# Nanobody variants against a bacterial dienelactone hydrolase domain-containing protein

The target was a dienelactone hydrolase domain-containing protein from bacteria.

Target sequence: MLAADARIDPTRIAAQGHSRGGSAVLMAAVRAFADPIVGDLALAGVYAAYPWCGQQFLHPHVGGTVVRAIIGDRDEWCSVMAVQAQIRAMALTGADATIRVVPGAHHSFDRHEPVHPEPEARVSPNAPIEFLADDGSMIDPYTGVADPARTDLDQFRTAFRAGFAVVGAHLGGADDQPEVFRADMLDFHARALGR

Starting nanobody (VHH), numbered sequentially: EVQLVESGGGLVQPGGSLRLSCAASGFSVFMATIAWFRQAPGKEREGVSGIVTVLSYTYYADSVKGRFTISSDNAKNTVYLQMNSLRPEDTAVYYCARGPGIKVISLEPENFPYWGKGTLVTVSS

This is the structural model for those sequences.
Amino acid sequence: MLAADARIDPTRIAAQGHSRGGSAVLMAAVRAFADPIVGDLALAGVYAAYPWCGQQFLHPHVGGTVVRAIIGDRDEWCSVMAVQAQIRAMALTGADATIRVVPGAHHSFDRHEPVHPEPEARVSPNAPIEFLADDGSMIDPYTGVADPARTDLDQFRTAFRAGFAVVGAHLGGADDQPEVFRADMLDFHARALGR
Amino acid sequence: EVQLVESGGGLVQPGGSLRLSCAASGFSVFMATIAWFRQAPGKEREGVSGIVTVLSYTYYADSVKGRFTISSDNAKNTVYLQMNSLRPEDTAVYYCARGPGIKVISLEPENFPYWGKGTLVTVSS
């Protein structure tokens, strides 16, 4: 949307998202998904806070967009290992893509509210990742073929039936974690926009 | 099972407004491309608007640009079509459709594998 407005230069914009919004900004950087909308234009940067990376990309090229993710090693909602894999895959394509792992931090550690349980949360942090083909369809993990009928709910059901679902999770911040987050975020935006 | 249920159709005077809803089940609209189509009596089904929800990207047929707005409410798993400045030529059965992925999809009926049953919009004085 923003890139379609002639008054906005997307090379001067850094996008940020948290959790599933983190998934969205990472996808917005991937050329297979961005090119049909904005052509060869690219965001200056994307900052993904504890993004859900249970879906990754067959071709994770991000062009000139600078990418950074941040996540706590105690995150029960989103997998640290999945985020590391996604960011590393982007870096291996030649992108400036980095990750910060904050020791001791839970999901939403940027908030000043203390770490607390969400006993009704349904999470699957150890579930296998799945991949999106360039047309946005999910690649079936058993056949290896893109399946336009497979949905995110099918992915969740598969993980549930295989025993990866966990009920209950924690979120919130502790100590100086909100300040660590803010400093990292501001430093990234300054770097991506001021390069 | 993928299901799409349209609602909100009815009779409206020229110049009036109407909002259509497409309630989805079996998938998350956030992770989908959703489109509206319409079929006027004696005509072929034609594309109206599409949305790639996760990317917040919307697109429109030339005939409705500036008058119609597609949007979504992820909490309700629902996509909307706000139709303003309605004209008699907007009279049609309106259909909601889901694409095969989360990419921009040309608004040709053969590109969309999942369809609702439609809701009738009549613009008449």

All structures and effects on binding described here were computed predictions, not measurements.

1. The binder was changed from I to L at position 102, in CDR3, where isoleucine had rested against target M27, L132 and G136. The substitution was predicted to be damaging, and the starting design remained the parent sequence. The variant could not be placed reliably on the target. Since the two side chains match in size, this hydrophobic patch was probably sensitive to shape.

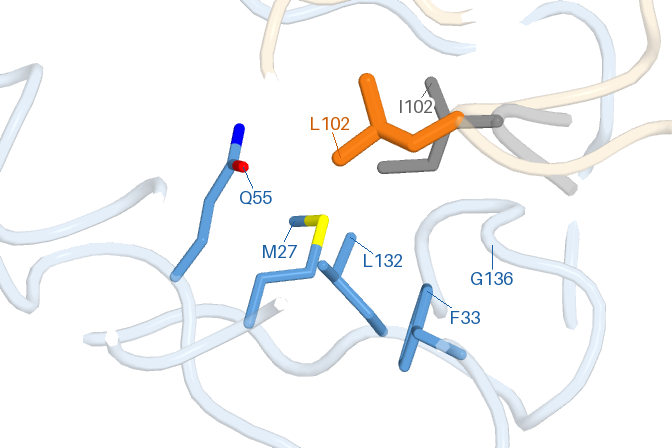
I to L at position 102 near target M27, F33, L132 and G136, with the old side chain gray, the new one orange and target residues blue. Here and below, any dashes link polar atoms that lie close in one sampled model; the description keeps to bonds found in a majority of the models.

2. This variant combined F to R at position 27 (CDR1) with S to T at position 56 (CDR2). Binder F27 had lain against target T151, while S56 had only grazed target M1. The pair was predicted to be damaging and was dropped. No dependable binding arrangement emerged, perhaps because a flexible, charged side chain replaced an aromatic ring, though neither substitution was tested alone.

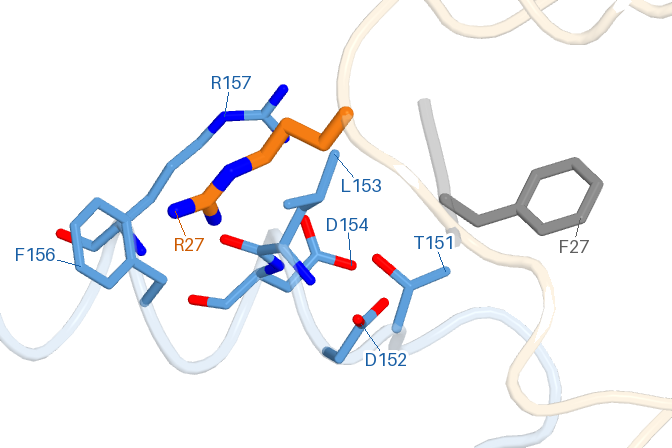
F to R at position 27, overlaid on the parent's pose, near target T151, D152 and L153.

3. T to L at position 58 altered a CDR2 residue that had made only glancing contact with target M1. It was predicted to be damaging, so threonine stayed. The variant's placement was uncertain, and so marginal a contact did not explain the loss.

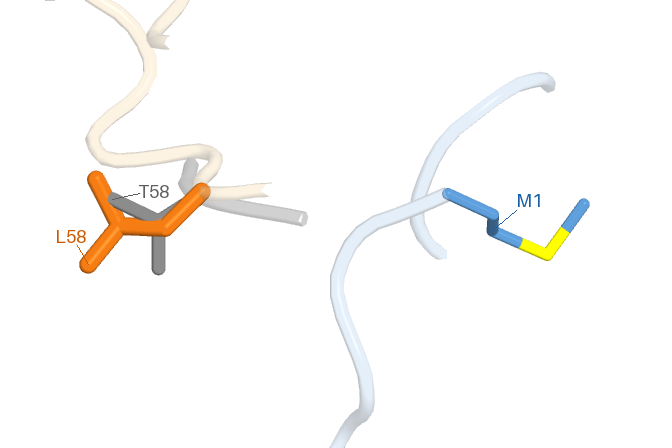
T to L at position 58 beside target M1.

4. Three substitutions came together: F to Y at position 27, S to H at position 28 and K to Y at position 103. Binder F27 had contacted target T151, S28 had made a backbone hydrogen bond to target D152, and K103 had leaned on target D135. Predicted to be damaging, the set was discarded. Its contacts were unresolved. Removing a positive charge beside an aspartate was one possible cause.

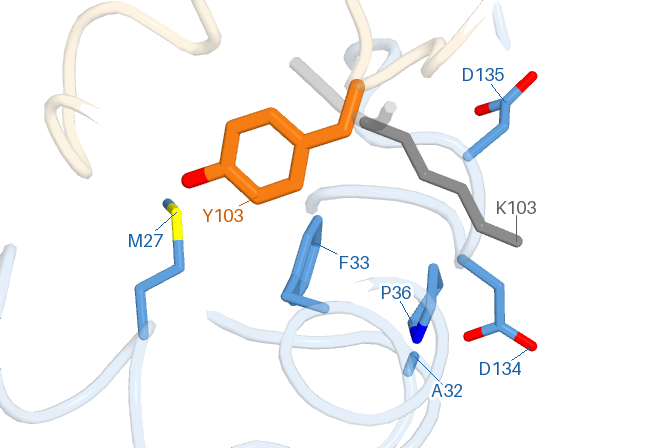
K to Y at position 103, overlaid on the parent's pose, near target F33, D134 and D135.

5. The variant carried F to Y at position 27, F to Y at position 30 and R to S at position 98. Binder F27 had touched target T151, F30 had skimmed target R20 and A24, and R98 had hydrogen-bonded to the backbone of target P148. The predicted effect was damaging, and the parent sequence stood. Without a reliable complex, the lost hydrogen bond and the added ring hydroxyls all remained plausible causes.

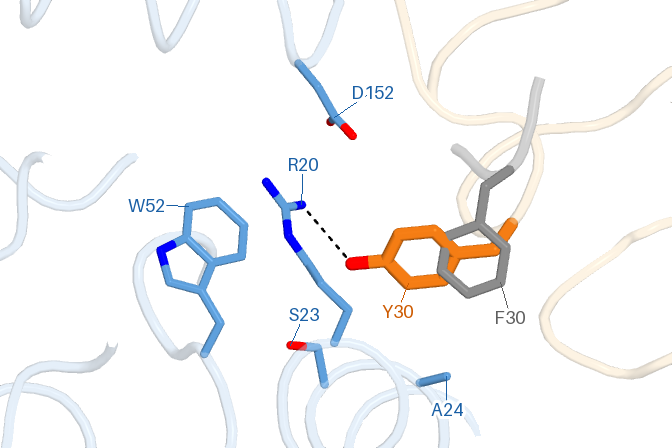
F to Y at position 30 near target R20, A24, W52 and D152.

6. M to F at position 31 (CDR1) was paired with G to A at position 99 (CDR3). Binder M31 had sat against target D152, whereas G99 had no persistent contact. This combination was predicted to be advantageous and became the parent sequence. F31 retained target D152 and also reached target R20 and W52, while A99 made no steady contact. The ring may have offered a broader face to arginine and tryptophan, and alanine may have stiffened CDR3, but their contributions were not separated.

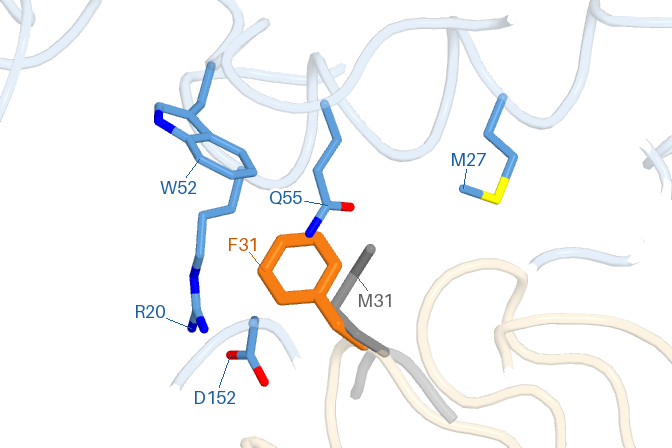
M to F at position 31 among target R20, W52 and D152.

7. Y to L at position 57 and V to I at position 104 changed a CDR2 and a CDR3 residue that had both pressed on target I37. Together they were predicted to be severely damaging and were not kept. No convincing complex formed in the prediction. Both replacements were hydrophobic, suggesting that the fit around I37 depended on shape as well.

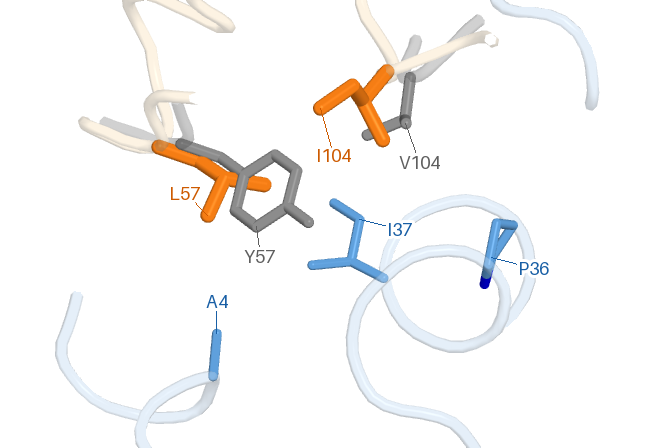
Y to L at position 57 and V to I at position 104 near target A4, P36 and I37.

8. F to Y at position 31 accompanied P to R at position 100. Binder F31 had met target R20, W52 and D152, and P100 had rested on target P148. The variant was predicted to be strongly damaging and was set aside. Its binding mode was unclear. The hydroxyl might have been hard to accommodate, or CDR3 might have needed proline's rigidity and nonpolar surface.

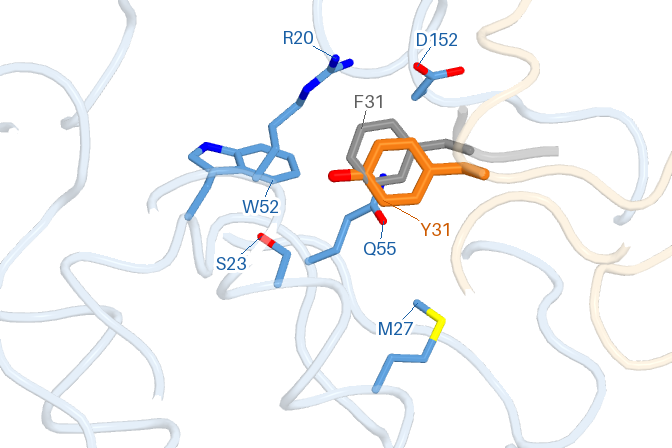
F to Y at position 31 among target R20, W52, Q55 and D152.

9. L to F at position 55 enlarged a CDR2 side chain nestled among the target's helical residues M27, A28 and I37. This was predicted to be damaging, and leucine was retained. New contacts could not be assigned, but a rigid ring was probably too bulky for that space.

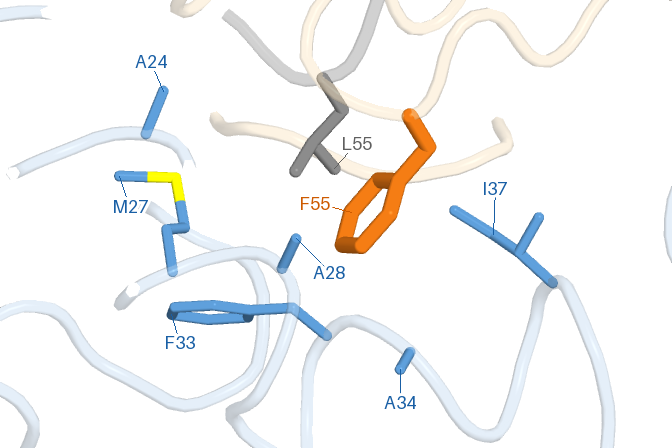
L to F at position 55 near target M27, A28, F33 and I37.

10. S to T at position 28 was combined with R to K at position 98. Binder S28 had a backbone hydrogen bond to target D152, and R98 by now only brushed target P148, R150 and T151. The pair was predicted to be advantageous and was carried forward. T28 kept the backbone bond and added further hydrogen bonding and packing with D152. K98 had no lasting contact, and binder L55 lost its contact with target I37. Threonine's hydroxyl and methyl offered a plausible explanation, although its effect was not isolated.

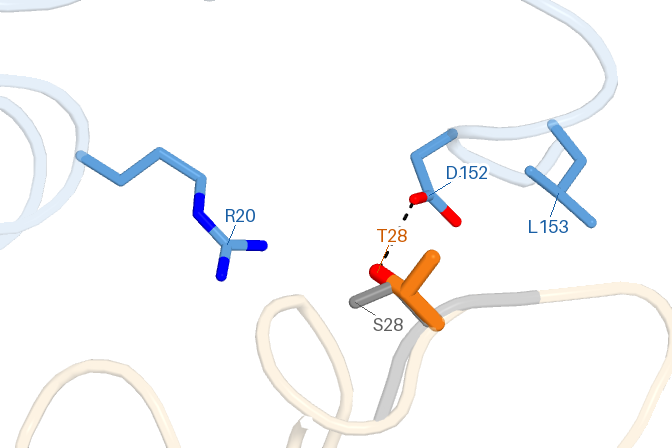
S to T at position 28 beside target R20, D152 and L153.

11. The substitutions were F to L at position 31, T to P at position 58 and I to L at position 102. Binder F31 had contacted target R20, W52 and D152, while T58 had no steady partner. I102 had touched target M27 and L132 and shared a backbone hydrogen bond with target G136. The set was predicted to be highly damaging and was rejected. No trustworthy placement resulted. L102 had already been unfavorable alone, and proline may also have distorted CDR2.

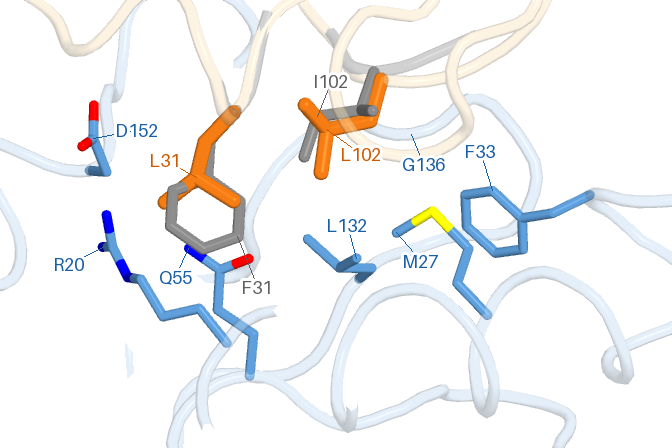
I to L at position 102 and F to L at position 31 near target R20, M27, L132, G136 and D152.

12. F to A at position 27 and K to Y at position 103 replaced residues lying against target T151 and D135, respectively. A severely damaging effect was predicted, leaving the parent sequence unchanged. The new interface could not be defined. Alanine may have left a gap in CDR1, and tyrosine removed a charge suited to the aspartate.

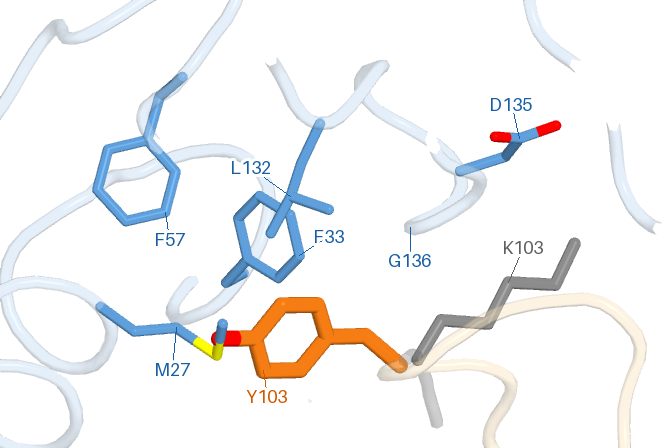
K to Y at position 103, overlaid on the parent's pose, near target F33, L132, D135 and G136.

13. T to H at position 28 came with Y to M at position 57. Binder T28 had hydrogen-bonded and packed with target D152, and Y57 had contacted target M1 and I37. This variant was predicted to be very damaging and was abandoned. Its position on the target was uncertain. Histidine may not have reproduced threonine's compact bonding geometry, and methionine lacked tyrosine's flat face.

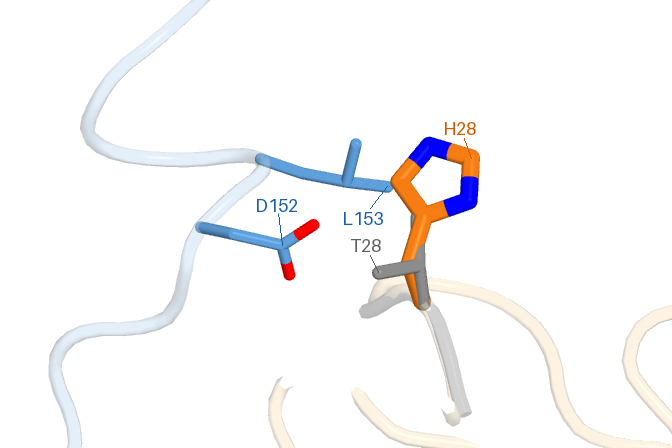
T to H at position 28, overlaid on the parent's pose, beside target D152 and L153.

14. This variant had T to S at position 28 and V to S at position 104. Binder T28 had engaged target D152, and V104 had sat against target I37. The substitutions were predicted to be strongly damaging, and neither was kept. S28 held only the backbone hydrogen bond to D152, and S104 made no stable contact. Binder K103 gained a hydrogen bond to the backbone of target A32, which apparently could not offset the losses at the two sites.

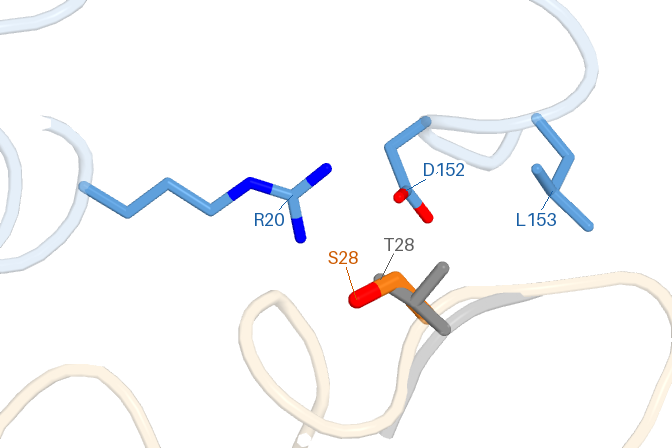
T to S at position 28 beside target R20, D152 and L153.

15. F to M at position 31 and K to R at position 98 restored starting residues, alongside I to F at position 102. Binder F31 had touched target R20, W52 and D152, K98 had no steady partner, and I102 had contacted target M27 and L132 and the backbone of G136. Predicted to be advantageous, this variant became the parent sequence. F102 lay against target M27, F33, L132 and G136 and formed a backbone hydrogen bond with target D135. M31 met target M27, L132 and D152, while R98 grazed target P148 and T151. Binder T28 also gained target L153, and L55 gained target F33 and I37. The ring may have filled the hydrophobic patch more fully, with flexible methionine adapting beside it, but no single substitution could be credited.

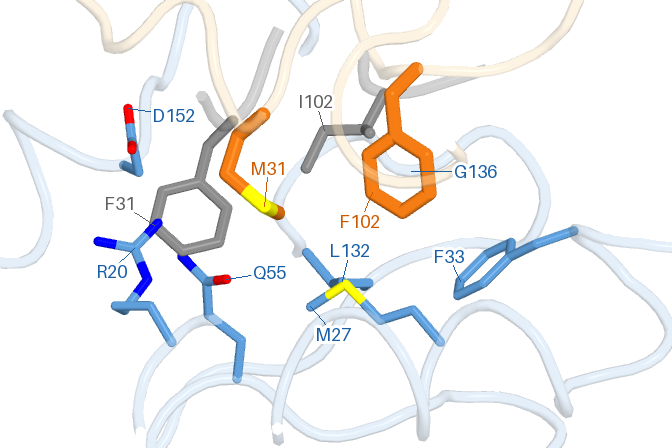
I to F at position 102 and F to M at position 31 near target M27, F33, L132, G136 and D152.

16. V to T at position 29 altered a CDR1 residue with no persistent target contact. It was predicted to be advantageous and was adopted. T29 likewise had no steady partner, but binder M31 gained target Q55, and both M31 and binder L55 lost target M27. These shifts did not readily explain the gain, which may have come indirectly through loop conformation.

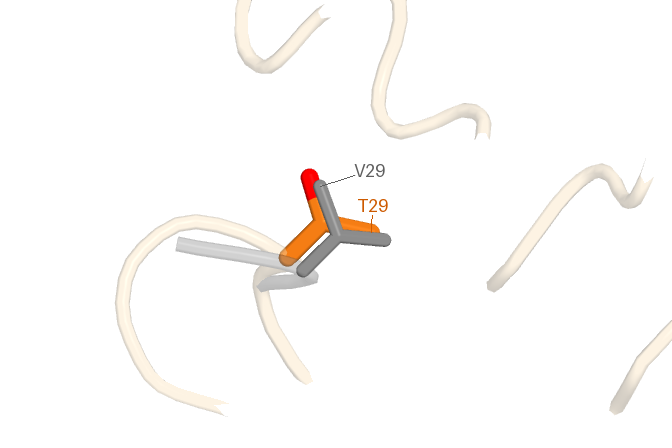
V to T at position 29, with no target residue close enough to be drawn.

17. T to S at position 28 was paired with Y to R at position 57. Binder T28 had hydrogen-bonded to target D152 and packed against both it and L153, while Y57 had rested on target A4 and I37. The pair was predicted to be severely damaging and was discarded. No reliable complex was obtained. Losing threonine's methyl, bringing a charge to a nonpolar surface, or both could have been responsible.

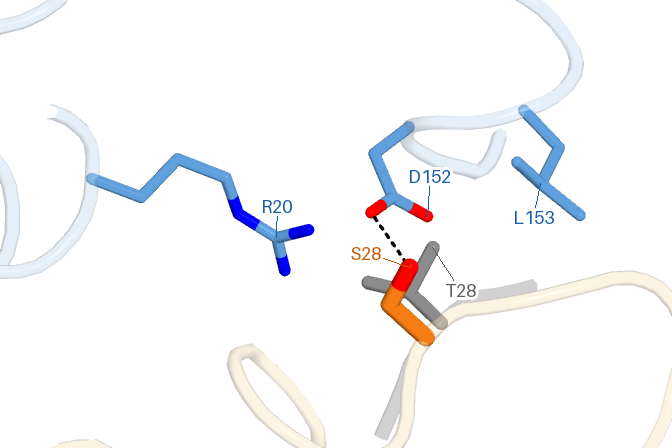
T to S at position 28 near target R20, D152 and L153.

The best design overall was variant 16: EVQLVESGGGLVQPGGSLRLSCAASGFTTFMATIAWFRQAPGKEREGVSGIVTVLSYTYYADSVKGRFTISSDNAKNTVYLQMNSLRPEDTAVYYCARAPGFKVISLEPENFPYWGKGTLVTVSS

It differed from the start by S to T at position 28, V to T at position 29, G to A at position 99 and I to F at position 102. Together these were predicted to be strongly advantageous, and the interface was modelled with confidence.

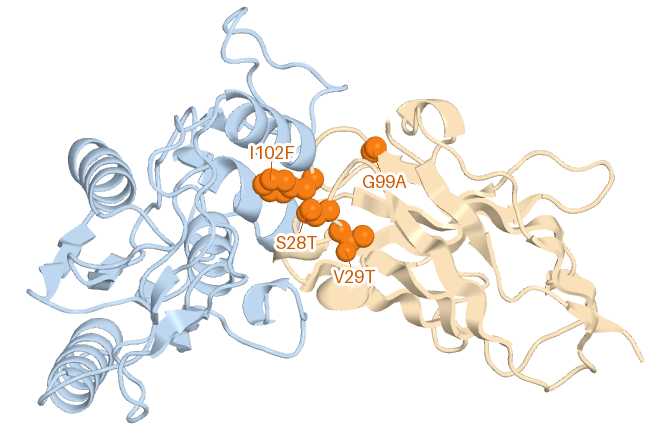
The final complex, with the target pale blue, the binder pale orange and side chains that differ from the start as orange spheres.

For this target, the predictions favored closely fitted nonpolar side chains supported by hydrogen bonds. In CDR1, they favored an aromatic F27 against target T151 and a compact, hydroxyl-bearing T28 against target D152 and L153. Binder F30 covered target R20 and A24, and a flexible M31 reached target Q55 and L132, although phenylalanine at 31 also appeared in an advantageous variant. Binder V54, L55, Y57 and V104 supplied hydrophobic surface for the target's helical residues A24, M27, A28, F33 and I37. In CDR3, the preferred arrangement put a rigid P100 on target P148, an aromatic F102 among target F33, L132 and G136, and a positive K103 beside target D135. Away from direct contact, threonine was favored at binder position 29.

The clearest binder substitutions to avoid, each predicted to be damaging alone, were leucine at 58 or 102 and phenylalanine at 55. The predictions also disfavored replacing binder F27, T28, Y57, P100, K103 or V104, though that evidence came only from combined substitutions.